# Nanobody variants against a KTSC domain-containing protein

The target is a KTSC domain-containing protein from Variovorax. Its site combines strands, loops and the C-terminal stretch.

Target sequence: MNTYRTLNQATGVARTLSAQDRTVIVYRTSDERYVTASPKDPVLGTIEGVYRNGYAVRTVLTRG

Starting nanobody: QVQLVESGGGLVQPGGSLRLSCAASGFTSDDYTDTWVRQAPGKGPEWIATILSNGGTYYADSTKGRFTISRDNAKNTLYLQMTSLKPEDTALYYCARLDFDPPYGDFEYYRGPGTQVTVSS

Here is the predicted structure of the unmutated complex.
């Protein structure tokens, strides 16, 4: 339902939905669609970004 | 402080099996979602499997039935059991954790450096 054709579309929606301290996850499915999800939803794809209050949450690469 | 470290990769013949491990350390939360993702040379990342904090599991169609995600909470270790391996499974496999209750009050997404799996005759 919250599926978008491009990363830019999903990201724009995610930044807006993340208002008021909400966390919104954007992930890419196997069929190259992008999904906006909440923390309670299963993540069924590759995470492209996580947003809170309109900003990307930091991705941390552990042990390079 | 926080770490995800993959191990168990290597060279294996088609039809073989491997078990990958992802050791998590430094995390203080018990509310997180863990995934396995792979990336073959020249391709984008491909999601393999997800395990929720409550233990629920989900799988990509490409590997469903051949790969199993599991987690041993006592050892703070995530696993991917791989069977019936094919040359197209050749990739860098890494684990990732989305931590919903990090010590600093923000959700954070963590990725390990990965372990190479090569399936070749």
């Amino acid at each position: 339902m919250n599926t978008y054709r491009t990363l830019n579309q999903a990201t724009g929606v995610a930044r807006t939905l993340s208002a008021q301290d909400r966390t919104v996850i954007v992930y890419r499915t196997s069929d190259e669609r992008y999904v906006t999800a909440s923390p309670k939803d299963p993540v069924l794809g590759t995470i492209e970004g996580v947003y809170r209050n309109g900003y990307a949450v930091r991705t941390v690469l552990t042990r390079g | 402080q926080v770490q995800l470290v993959e191990s168990g990769g290597g060279l294996v013949q088609p039809g073989g099996s491997l078990r990958l491990s992802c050791a998590a350390s430094g995390f203080t939360s018990d509310d997180y979602t863990d995934t396995w993702v792979r990336q073959a040379p020249g391709k984008g990342p491909e999601w393999i499997a997800t395990i929720l904090s409550n233990g629920g599991t989900y799988y990509a169609d490409s590997t469903k039935g051949r790969f199993t995600i599991s987690r041993d909470n006592a050892k703070n270790t995530l696993y991917l059991q791989m069977t019936s391996l094919k040359p197209e499974d050749t990739a860098l496999y890494y684990c990732a954790r989305l931590d919903f209750d990090p010590p600093y009050g923000d959700f954070e997404y963590y990725r390990g450096p990965g372990t190479q799996v090569t399936v070749s005759s």

Numbering runs sequentially along each chain, without an antibody scheme. Initially, the binder's CDR2 meets the target loop around Val43, while CDR3 covers target Ile25 and Ile47 and pairs with the backbone of target Val60.

Every structure and outcome here is a computed prediction, not a laboratory measurement. Each variant is compared with the parent sequence, the best design so far.

## Tyrosine in place of Gly105, leucine in place of Phe107

What happens when one CDR3 position gains a ring and another loses one? The pair is predicted to be neutral. Tyr105 only grazes target Arg52, losing glycine's backbone hydrogen bond, and Leu107 keeps target Thr23 but loses Pro39. Elsewhere, binder Thr50 gains packing against target Val43.

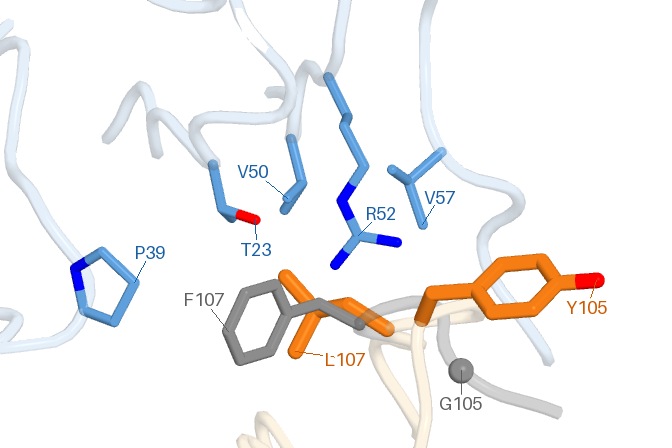
Tyr105 and Leu107 (orange) replace glycine and phenylalanine (gray) near target Thr23, Pro39 and Arg52 (blue). These views use one predicted model apiece and draw its polar contacts as dashes; the description keeps to bonds found in a majority of the models.

## Leucine in place of Phe107

What does leucine do alone? Computed binding holds steady. It stays against target Thr23 and trades Pro39 for Val50, apparently an even exchange of nonpolar contacts.

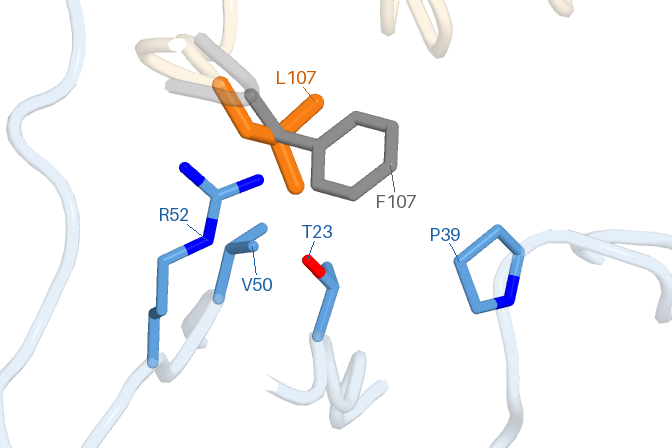
Leucine replaces Phe107 near target Thr23, Pro39 and Val50.

## Glutamate in place of Asp106

Does a longer acid matter? The prediction is essentially unchanged. Aspartate brushes target Arg52 and glutamate brushes target Arg58, neither forming a steady salt bridge.

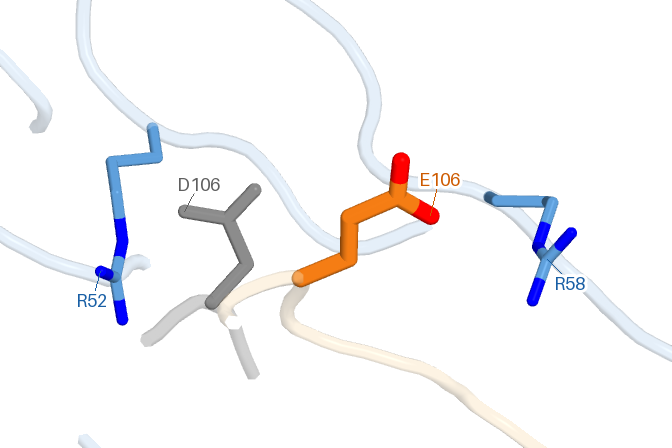
Glutamate replaces Asp106 near target Arg52 and Arg58.

## Tyrosine in place of Phe107

What about adding a hydroxyl to this ring? The mutation is predicted to be neutral. Tyrosine retains target Thr23 and Pro39 and adds Val57, so extra contact need not bring a gain.

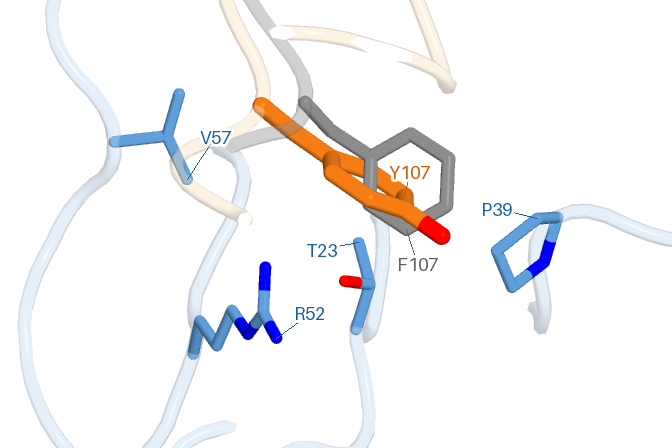
Tyrosine replaces Phe107 near target Thr23, Pro39 and Val57.

## Isoleucine in place of Thr50

How does a nonpolar side chain fare here in CDR2? Computed binding goes down. Threonine hydrogen-bonds to the backbone of target Val43, which isoleucine's side chain cannot do. That loss is only a likely cause, since the variant cannot be placed reliably.

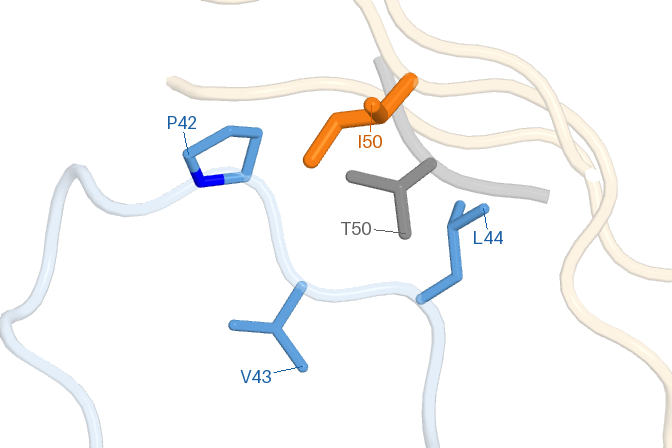
Isoleucine replaces Thr50 near target Pro42, Val43 and Leu44.

## Tryptophan in place of Thr50

And a large aromatic? Tryptophan is predicted to be deleterious. No dependable arrangement emerges, but its rings may be too bulky where threonine meets the target backbone.

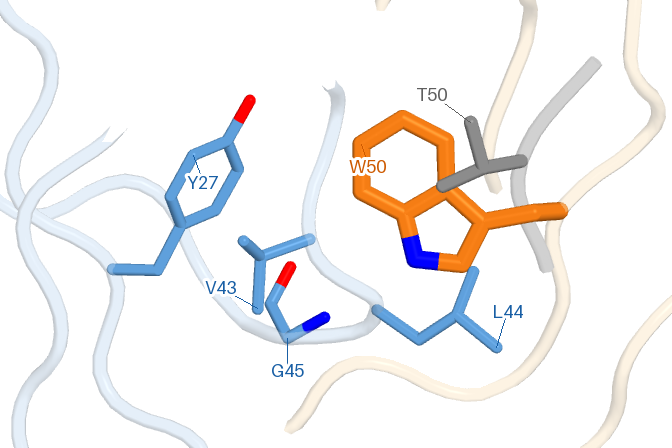
Tryptophan replaces Thr50 near target Tyr27, Val43 and Leu44.

## Tyrosine in place of Thr50

What if the replacement carries a hydroxyl? Computed binding falls, and the geometry is uncertain. Tyrosine holds its hydroxyl much farther out, so the bond to target Val43 probably needs a side chain both short and polar.

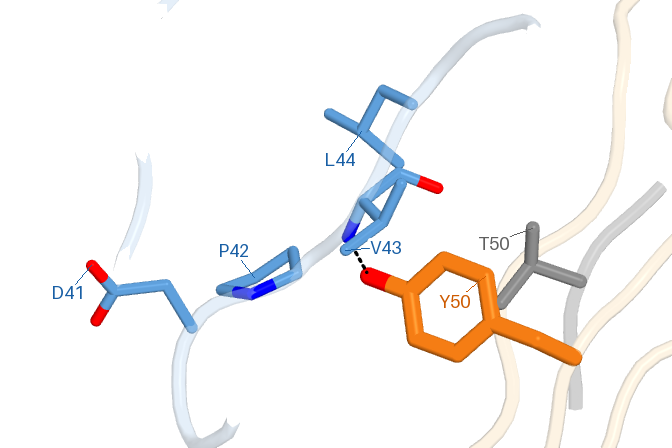
Tyrosine replaces Thr50 near target Pro42, Val43 and Leu44.

## Isoleucine in place of Glu108

What follows from removing this CDR3 charge? Computed binding stays level. A salt bridge to target Arg58 gives way to packing against target Val60, which may compensate. The starting design remains the parent sequence.

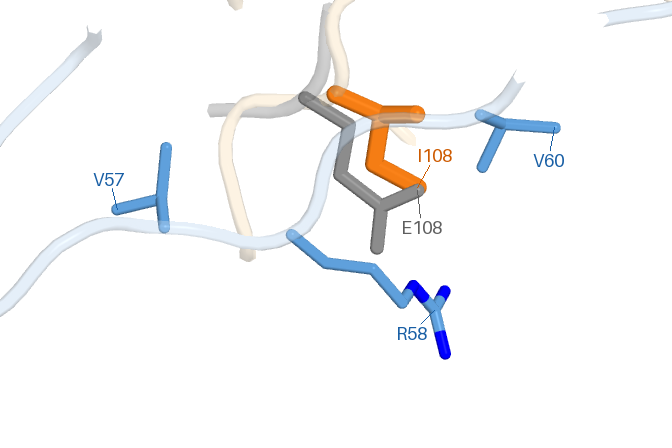
Isoleucine replaces Glu108 near target Arg58 and Val60.

## Glutamine in place of Thr33

How does a longer polar residue fare in CDR1? Computed binding goes up sharply, and this variant becomes the parent sequence. Threonine has no stable target contact. Glutamine hydrogen-bonds to the backbone of target Pro39, Asp41 and Val43, and rests against Pro42 and Val43.

Its amide, both donor and acceptor, seems to reach backbone groups that threonine cannot. The gain comes despite the binder losing Glu108's salt bridge and Tyr110's packing against target Thr62.

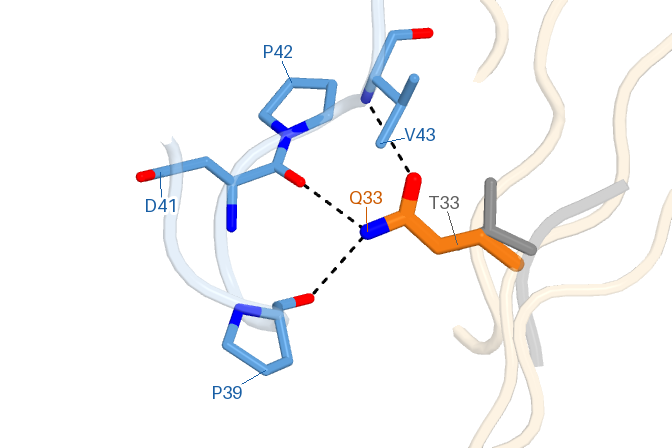
Glutamine replaces Thr33 near target Pro39, Asp41, Pro42 and Val43.

## Isoleucine in place of Tyr104

Does this CDR3 ring matter? Replacing it is predicted to be neutral. Neither residue holds a lasting target contact in this background.

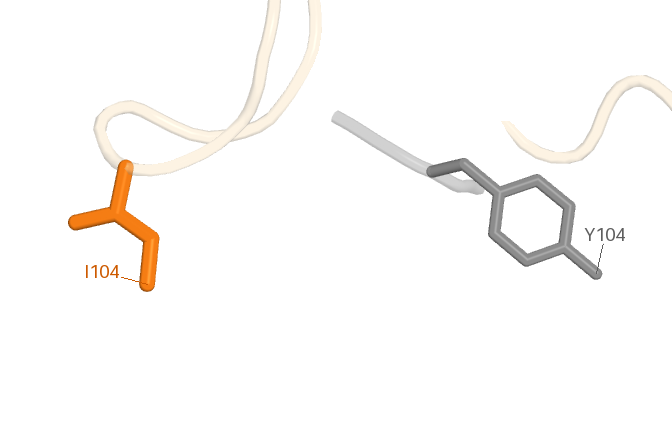
Isoleucine replaces Tyr104, with the old binder overlaid on the new pose and no target residue close enough to draw.

## Methionine in place of Gln33, leucine in place of Phe100

What do these two nonpolar replacements do together? Computed binding drops steeply. Methionine loses glutamine's hydrogen bonds and only skims target Ile25, Tyr27, Pro39 and Ile47. Leu100 preserves contact with target Pro39, and binder Tyr110 regains target Thr62. The missing amide is a plausible cause, though neither mutation is tested alone.

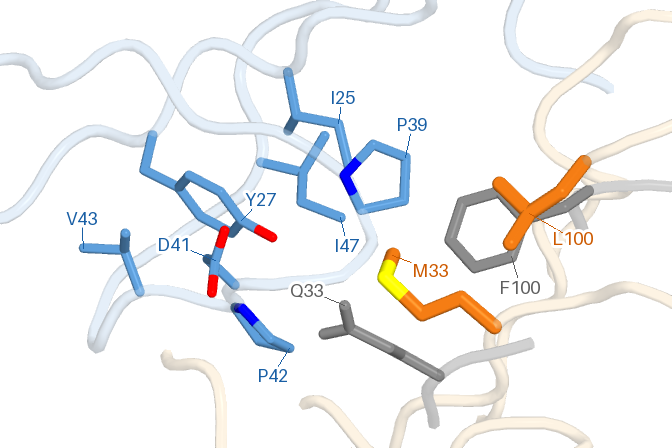
Methionine and leucine replace Gln33 and Phe100 near target Ile25, Pro39 and Val43.

## Arginine in place of Thr50, isoleucine in place of Leu98

How does a new charge combine with altered branching? The pair is predicted to be strongly deleterious. In the parent sequence, Thr50 bonds to target Val43 and Leu98 lies against target Ile25. Either mutation could spoil that fit, and the modelled complex is too uncertain to say which.

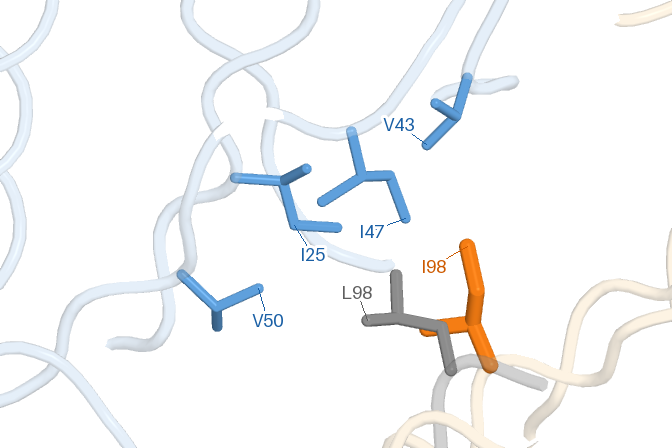
Isoleucine replaces Leu98 near target Ile25, Val43 and Ile47.

## Isoleucine in place of Tyr58

What if a branched chain replaces this CDR2 ring? Computed binding goes down a long way. Tyrosine spans target Pro42 and Leu44, whereas isoleucine reaches only Leu44. Binder Gln33 also loses its bond to target Pro39, and binder Leu98 shifts from target Ile25 to Val43. The ring may help seat the loop, a role that added packing by binder Phe107 and Tyr110 apparently cannot fill.

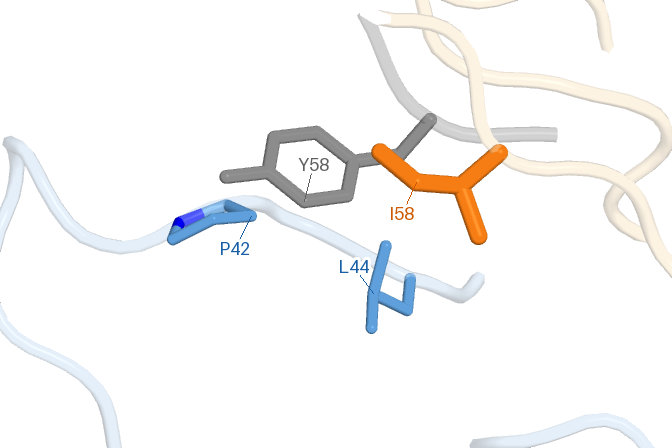
Isoleucine replaces Tyr58 near target Pro42 and Leu44.

## Valine in place of Phe100, isoleucine in place of Glu108

What do two branched residues do in CDR3? They are predicted to be highly beneficial, and both enter the parent sequence. Local contacts do not explain this: Val100 gives up target Pro39, and Ile108, like the glutamate, touches the target only lightly.

Elsewhere, binder Asp31 gains a salt bridge to target Lys40, and binder Leu98 and Phe107 settle against target Pro39, while binder Arg111 loses a hydrogen bond to target Thr62. The interface may be reseating. Ile108 alone is neutral in the starting design, but neither mutation is isolated in this background.

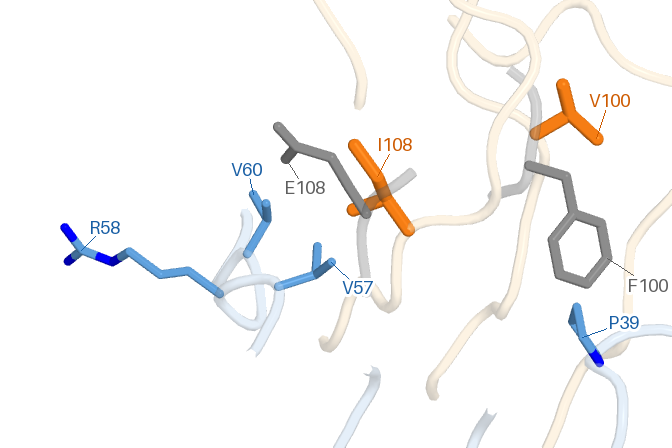
Valine and isoleucine replace Phe100 and Glu108 near target Pro39, Arg58 and Val60.

## Phenylalanine in place of Gln33, threonine in place of Asp106

What comes of trading an amide for a ring and an acid for an alcohol? Computed binding falls sharply, leaving no trustworthy pose. Phenylalanine cannot supply glutamine's hydrogen bonds, and threonine cannot form the salt bridge that Asp106 now makes with target Arg52. Either loss may contribute.

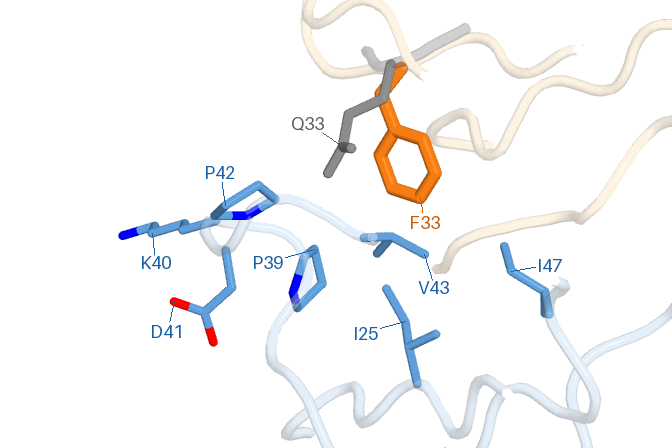
Phenylalanine replaces Gln33 near target Pro39, Asp41 and Val43.

## Tyrosine in place of Pro103, glycine in place of Asp106

How does CDR3 respond to losing a proline and gaining a glycine? Computed binding goes up, and both mutations are kept. Neither proline nor tyrosine at 103 engages the target steadily, and Gly106 surrenders the salt bridge to target Arg52. However, binder Tyr104 now lies against target Arg52 and Val57, and binder Ile108 against target Val60, while binder Val5 leaves target Gly64. A freer backbone may let these CDR3 neighbours settle.

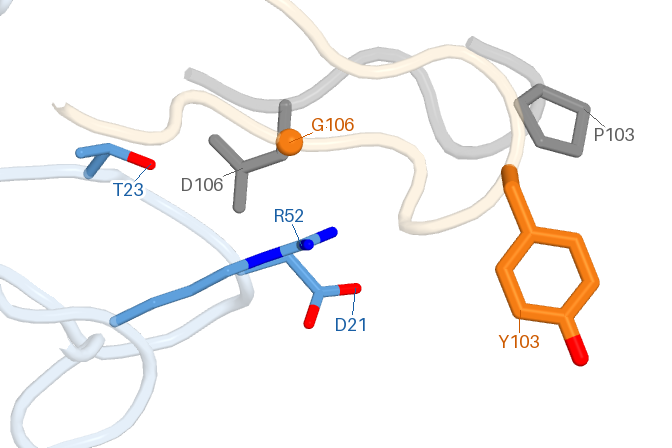
Tyrosine and glycine replace Pro103 and Asp106 near target Asp21, Thr23 and Arg52.

## What this target wants from a binder

The best design carries Gln33, Val100, Tyr103, Gly106 and Ile108. Its computed binding is far above the start's, with a confidently predicted interface.

Final sequence: QVQLVESGGGLVQPGGSLRLSCAASGFTSDDYQDTWVRQAPGKGPEWIATILSNGGTYYADSTKGRFTISRDNAKNTLYLQMTSLKPEDTALYYCARLDVDPYYGGFIYYRGPGTQVTVSS

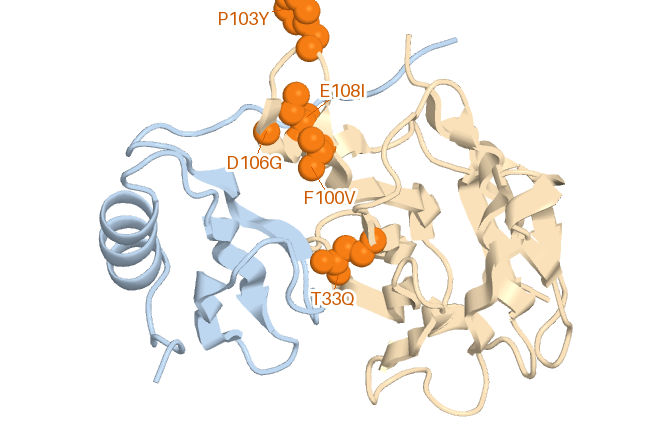
The final complex shows the target in pale blue, the binder in pale orange and mutated side chains as orange spheres.

The predictions favor a close fit to the target loop from Pro39 to Leu44. On the binder, that means a long amide at 33 and a small hydroxyl residue at 50 to bond with its backbone, plus an aromatic ring at 58 to cover it. Binder Leu98 adds nonpolar packing, and Asp31 pairs with target Lys40. Binder Tyr109 and Arg111, never varied, hold the target's C-terminal stretch backbone to backbone.

In CDR3, the predictions accept leucine or an aromatic at 107, and favor Val100 with Ile108 and Tyr103 with Gly106, as pairs. Salt bridges to target Arg52 and Arg58 appear dispensable. The predictions disfavor larger residues at 50, isoleucine at 58 and, judging only from paired mutations, nonpolar residues at 33.